User: The target is bacterial thioredoxin.

Target sequence: MAASLEEFIRSSSTPVFVDFWADWCGPCKMVAPSVKKLAGEFKGRLTVVKVNVDQQPAAASRFQVQGIPALMLFKGGEKVWSTAGAVPYPQLKQAVESALR

Starting nanobody, numbered sequentially along the chain: QVQLQESGGGLVQAGGSLRLSCTTSGRSLNNYLMSWFRQAPGEEREFVGAILWSDGRTYYADSVKGRFTISRDNAKNTFYLQMNSLKTEDTAVYYCAALFIEDGYLDLSKYDYWGQGTQVTVSS

Modelled complex:
Amino acid sequence: MAASLEEFIRSSSTPVFVDFWADWCGPCKMVAPSVKKLAGEFKGRLTVVKVNVDQQPAAASRFQVQGIPALMLFKGGEKVWSTAGAVPYPQLKQAVESALR
Amino acid sequence: QVQLQESGGGLVQAGGSLRLSCTTSGRSLNNYLMSWFRQAPGEEREFVGAILWSDGRTYYADSVKGRFTISRDNAKNTFYLQMNSLKTEDTAVYYCAALFIEDGYLDLSKYDYWGQGTQVTVSS
Repeated sequence: MAASLEEFIRSSSTPVFVDFWADWCGPCKMVAPSVKKLAGEFKGRLTVVKVNVDQQPAAASRFQVQGIPALMLFKGGEKVWSTAGAVPYPQLKQAVESALR
Repeated sequence: QVQLQESGGGLVQAGGSLRLSCTTSGRSLNNYLMSWFRQAPGEEREFVGAILWSDGRTYYADSVKGRFTISRDNAKNTFYLQMNSLKTEDTAVYYCAALFIEDGYLDLSKYDYWGQGTQVTVSS
């Protein structure tokens, strides 16, 4: 499972937005509508992947996730933006728009 | 519902080639990530590669990149795993699986449909 995430990131022709989450994480639930909105607004230009850290702990470890939600944006295999914790939608949108330039 | 059936497994010598097929039925695959996994005895199931049905993008695990190729035949609702330069480490049961893509995102922990598996054995 960890290898499939890394492969999506390296092989994707679009930027990849990754949302690391868990069922017990209240702030993850608060950011989820914004991540869904992001996926819809940038459909076809952005790949959005959700990773449950309890079900895929190797992926969380590989990407050095220390706390959740952890949100990361990759372009061409390189992390170009990240944040820990829930952030408002305009910040997510700005990060994606910068990567799409 | 989507039903999946693998075929094409067997015994092959190291360095050889084998092509697996996964035939699907039930519905259009346009909203699915179609994937290959494998599992050797006593090991966890390992991602091998995938194809995004809508646009044909492919993804591969590092361990198989350059040796394995995924392709599809839209008319037959079938996708393939071409395995070249096989190694004894490739010995496993190979499964095809389908992940529904909802609202433009992938939850890689939630593959809804799995085939029964096909055995690939690579001898030295």

Expert: All structures and binding outcomes here are computational estimates, and none has been measured.

User: What does Y59S+D107M do, in the nanobody's CDR2 and CDR3 loops?

Expert: Predicted affinity decreases sharply. Binder Y59 lies against target F8 and S11, while binder D107 only grazes target W21 and K50. The variant has no reliable binding pose. Losing the aromatic ring is a plausible cause, but the two mutations cannot be separated here.

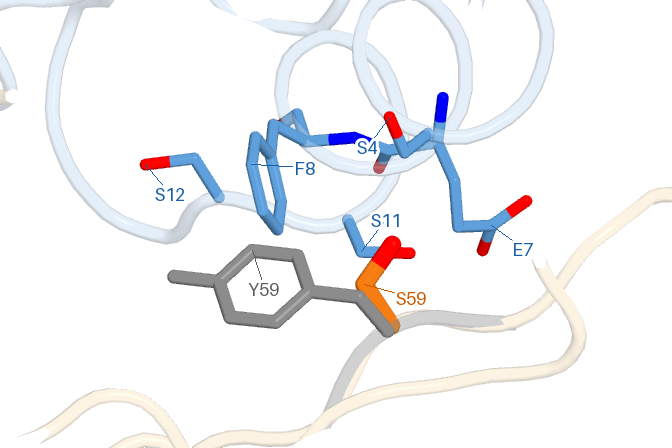
Y59S near target F8 and S11, with the old side chain gray, the new one orange and target residues blue. The close-ups each come from a single predicted structure, whose polar contacts are dashed; only those that persist from model to model count as bonds in the text.

User: What about S109R, in CDR3?

Expert: It brings a large predicted loss. The serine hydrogen-bonds to target Q55, and with arginine the complex cannot be modelled confidently. The much longer side chain may not fit this polar spot.

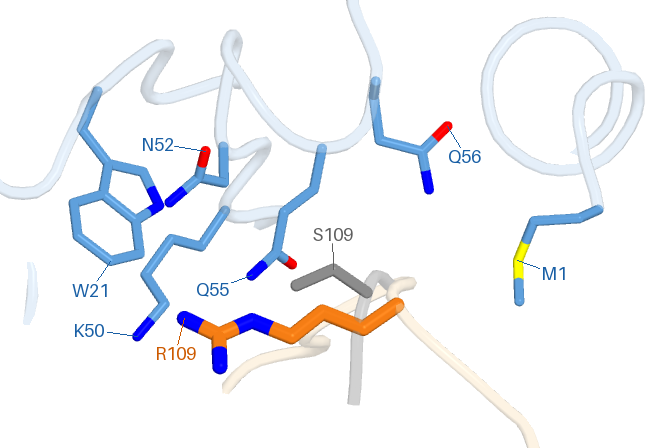
S109R beside target N52, Q55 and Q56.

User: How does Y59N fare?

Expert: It is expected to reduce affinity greatly. No dependable pose emerges, and since this mutation comes alone, it suggests that a small polar side chain cannot replace the ring against target F8 and S11.

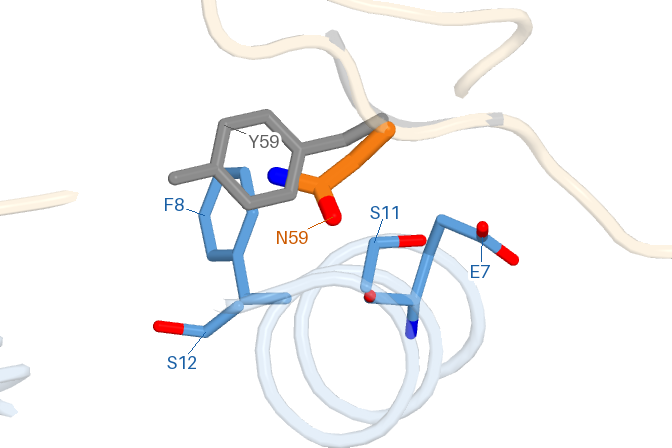
Y59N with target F8, S11 and S12.

User: And L106V+D107N, in CDR3?

Expert: The pair is computed to be highly unfavorable. Binder L106 contacts target F8 and V49, and its backbone hydrogen-bonds to that of target V48 and K50, as neighboring strands do. The variant's placement is uncertain. Valine may be too short for this hydrophobic patch, though D107N could also contribute.

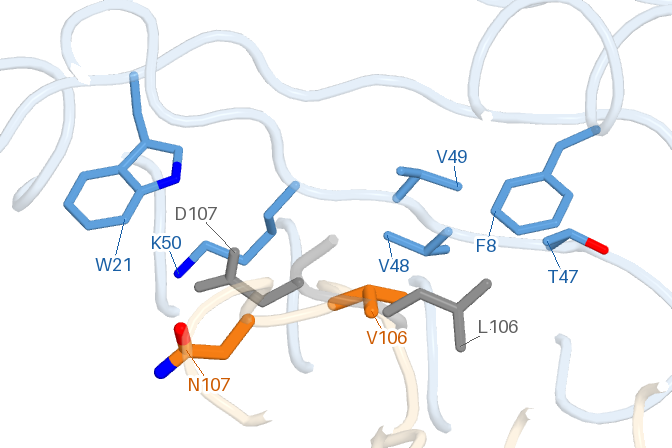
L106V+D107N near target F8, W21, V49 and K50.

User: Further along that loop, what happens with L108K?

Expert: Predicted affinity falls steeply. Binder L108 nestles against target L5, F8 and V49, with a backbone hydrogen bond to target Q56. Lysine yields no convincing pose, probably because burying a charge among nonpolar residues is costly.

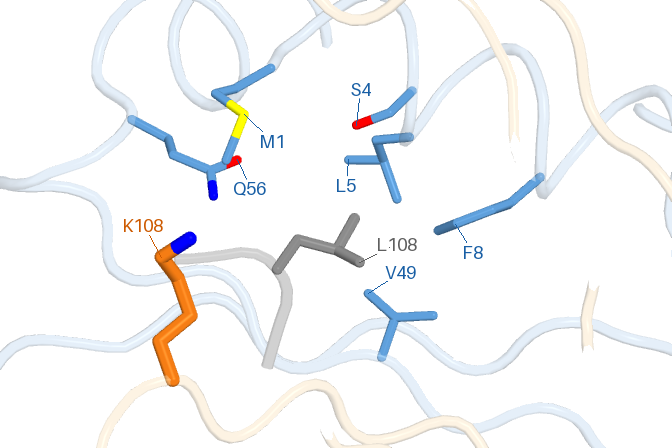
L108K among target L5, F8 and V49.

User: What does D103L+L108G give?

Expert: A large predicted loss, with no trustworthy pose. D103L removes the binder's salt bridge to target K36, and L108G removes the side chain facing target L5, F8 and V49. Either could matter, and the starting design remains the parent sequence.

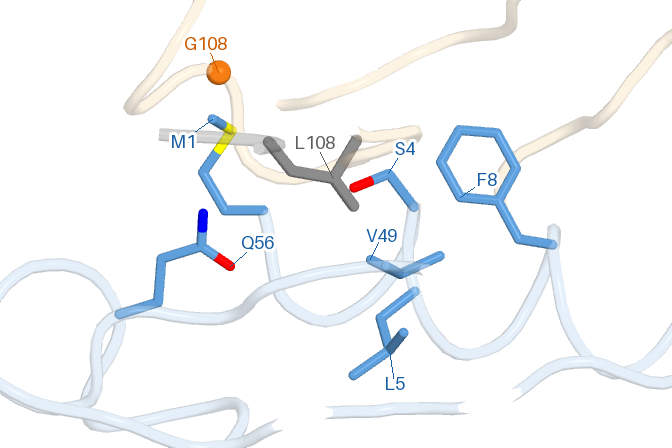
L108G with target L5, F8 and V49.

User: How about S28T+Y105E, in CDR1 and CDR3?

Expert: This design is expected to enhance affinity and becomes the parent sequence. Binder position 28 makes no consistent contact before or after. Binder Y105 rests against target V48 and K50, whereas E105 lies against target K36 and K50, lysines that plausibly suit a negative charge. Binder R57 and A61 also gain contact with target T14 and E7, respectively. Neither mutation is tested alone, so the gain belongs to the pair.

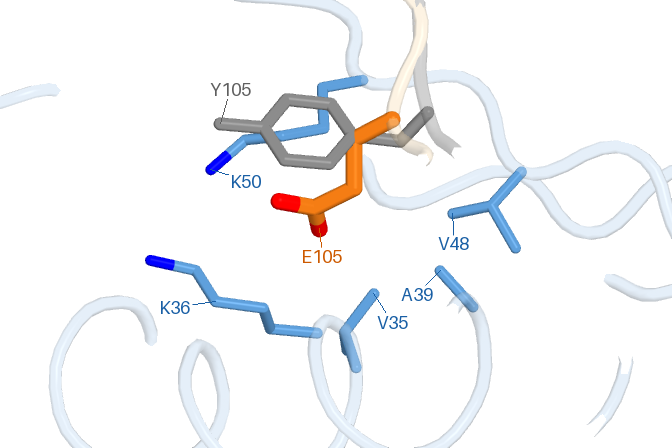
Y105E near target K36, V48 and K50.

User: On that parent sequence, what does I101L do in CDR3?

Expert: Predicted affinity decreases. Neither side chain steadily touches the target, so direct contacts do not explain it. Elsewhere, binder D62 loses its salt bridge to target R10, and packing against target T14 and Q55 disappears, although binder F37 now reaches target S4. The effect may be indirect, through loop shape.

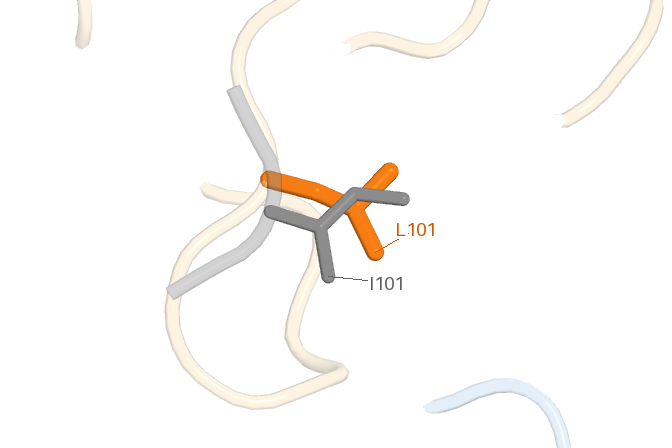
I101L, with no target residue close enough to draw.

User: What is the result for D103W?

Expert: Predicted affinity is essentially unchanged, and the parent sequence keeps D103. Tryptophan gives up the salt bridge but still leans on target K36. Binder F47 gains a backbone hydrogen bond to target S4, while binder L33 and R57 lose contact with target F8 and T14. These changes may roughly cancel.

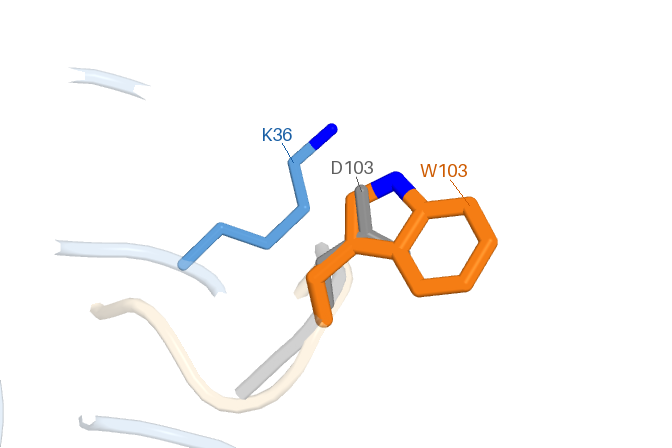
D103W beside target K36.

User: And D107K?

Expert: It is computed to be strongly unfavorable, leaving the pose unresolved. Although the aspartate only brushes target W21 and K50, reversing its charge may create repulsion with that lysine.

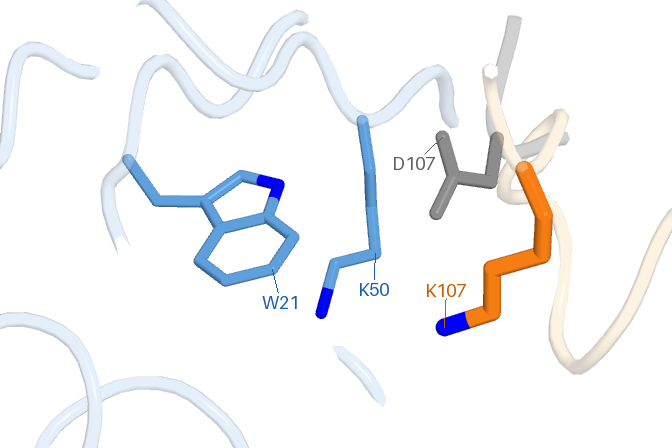
D107K near target W21 and K50.

User: How does L108H compare with the parent sequence?

Expert: Affinity is expected to drop substantially. Binder L108 here touches target L5 and V49 and shares a backbone hydrogen bond with target K50. Histidine gives no reliable complex, perhaps because its ring is too polar for this patch.

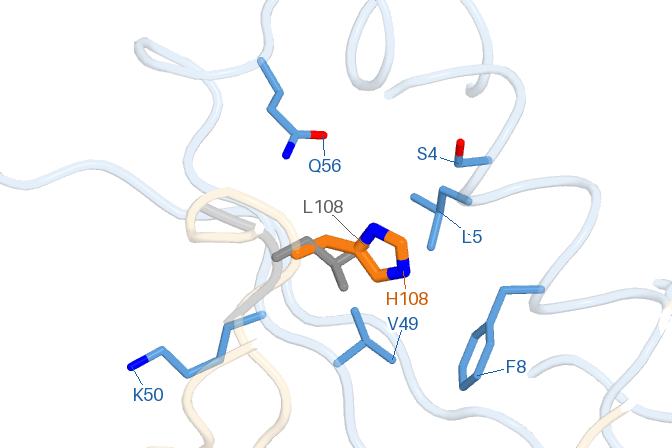
L108H among target L5, F8, V49 and K50.

User: What does S109R do now that S28T+Y105E is in place?

Expert: It again produces a large predicted loss. The serine sits against target Q55, and the arginine variant cannot be placed with confidence. The same result in both backgrounds points to a local problem of size or charge.

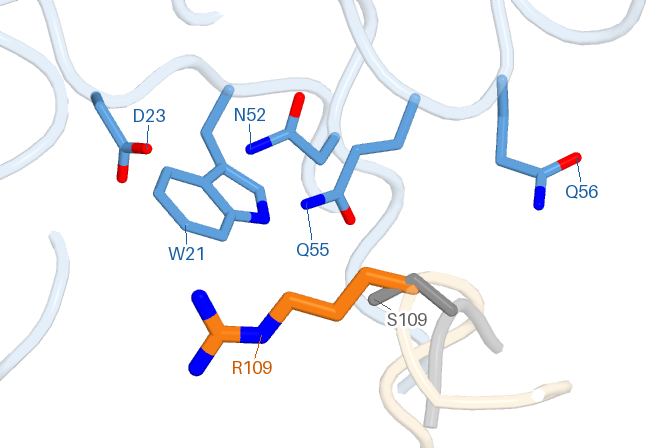
S109R with target W21, N52, Q55 and Q56.

User: What about D103I?

Expert: Predicted affinity decreases greatly. Isoleucine cannot form the salt bridge to target K36, and no credible pose remains. Since tryptophan is tolerated, lost charge alone is an incomplete explanation. Isoleucine's branching near the backbone may also suit the loop poorly.

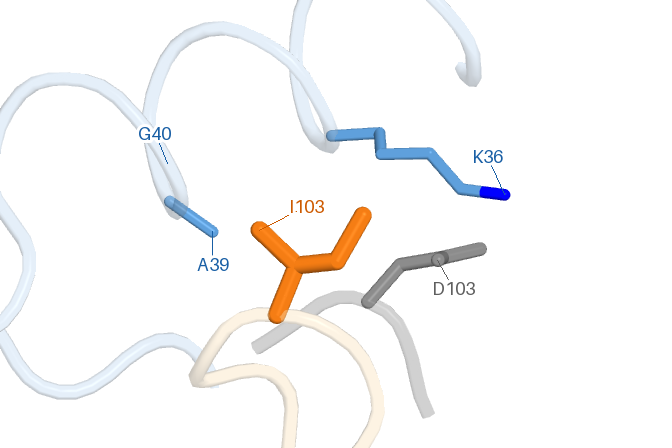
D103I beside target K36, A39 and G40.

User: Toward the end of CDR3, how does Y111V fare?

Expert: It gives a predicted gain and joins the parent sequence. The tyrosine touches target M1, while valine makes no consistent contact. Binder F47, in the framework, gains a backbone hydrogen bond to target S4 and packing against target F8. Meanwhile, binder R57 loses a hydrogen bond to target T47, and binder L106 loses contact with target F8. The smaller residue may let the nanobody settle differently, but the contacts give no clear cause.

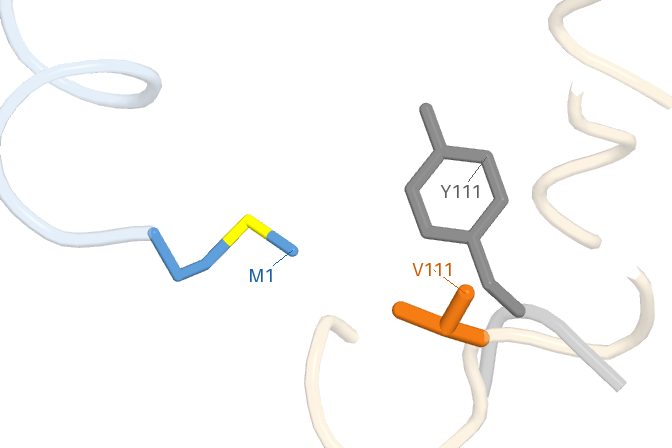
Y111V next to target M1.

User: What happens with L52F, in CDR2?

Expert: It is expected to reduce affinity sharply. The leucine has no steady contact, and phenylalanine reaches target F8. However, binder L33 and F47 both lose that same residue, and F47 also leaves target E7. The new ring appears to displace more useful packing than it adds.

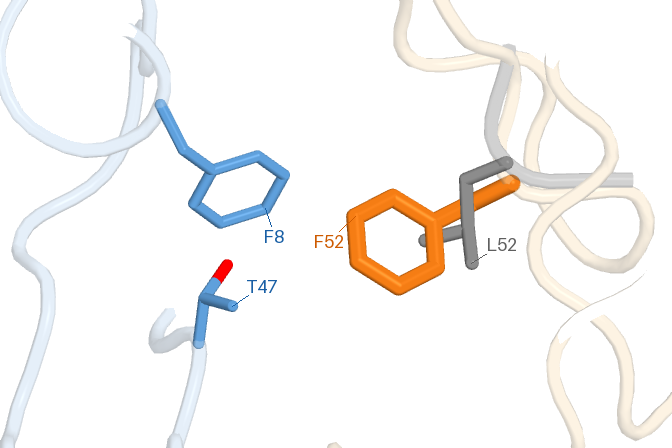
L52F near target F8 and T47.

User: And L108F?

Expert: Predicted affinity increases, and the mutation is carried forward. In this parent sequence the leucine packs only against target V49. Phenylalanine spans target M1, S4, L5, F8 and V49 while keeping the backbone hydrogen bond to target K50. Binder L106 regains target F8, and binder S109 now touches target N52 and hydrogen-bonds to its backbone. A larger nonpolar ring seems to fill the patch without the polarity of lysine or histidine.

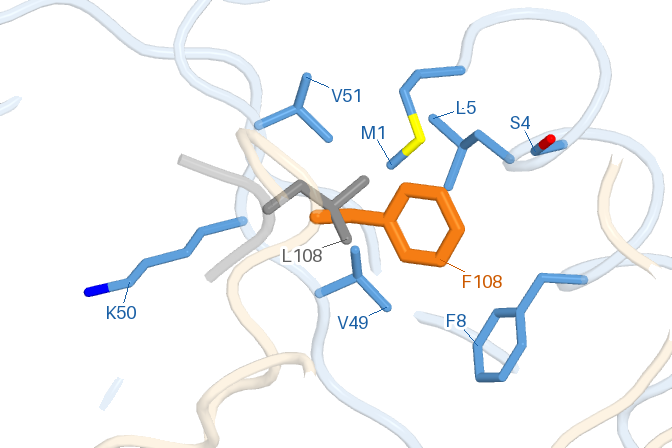
L108F among target M1, S4, L5, F8 and V49.

User: What does L106D do?

Expert: It is computed to be very unfavorable, so L106 stays. The leucine covers target F8 and V49 while its backbone pairs with target V48 and K50. Aspartate leaves no dependable pose, probably because it puts a charge against a hydrophobic surface.

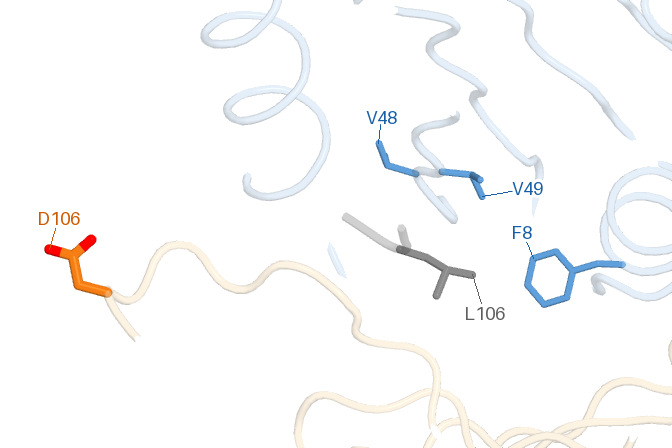
L106D with target F8, V48 and V49.

User: Which design comes out best overall?

Expert: The one carrying S28T+Y105E+L108F+Y111V, which has a large predicted gain over the start and a confidently modelled interface.

Its sequence is: QVQLQESGGGLVQAGGSLRLSCTTSGRTLNNYLMSWFRQAPGEEREFVGAILWSDGRTYYADSVKGRFTISRDNAKNTFYLQMNSLKTEDTAVYYCAALFIEDGELDFSKVDYWGQGTQVTVSS

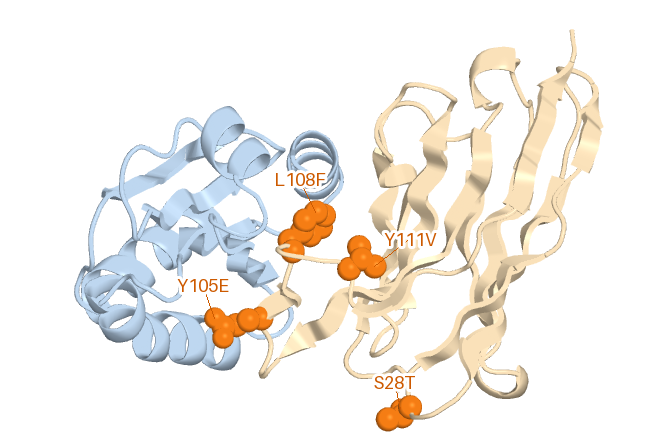
The whole final complex, with the target pale blue, the binder pale orange and side chains that differ from the start as orange spheres.

User: What does this target want from a binder?

Expert: The predictions favor hydrophobic cover for the patch around target L5, F8 and V49. Binder L106 and F108 supply it while their backbones pair with the target strand at V48 and K50. Binder L33, F47 and Y59 also gather around target F8, and the ring at 59 appears important.

Around that core, the predictions favor acidic CDR3 residues near the target's lysines. Binder E102 and D103 form salt bridges with target K50 and K36, respectively, with binder E105 and D107 close by, although tryptophan is tolerated at 103. A small polar serine suits binder position 109, and valine is preferred to tyrosine at 111.

On the binder, the predictions argue against charged or polar side chains at 106 and 108, lysine at 107, arginine at 109, isoleucine at 103 and phenylalanine at 52. They also favor keeping I101 over leucine, even though neither steadily touches the target.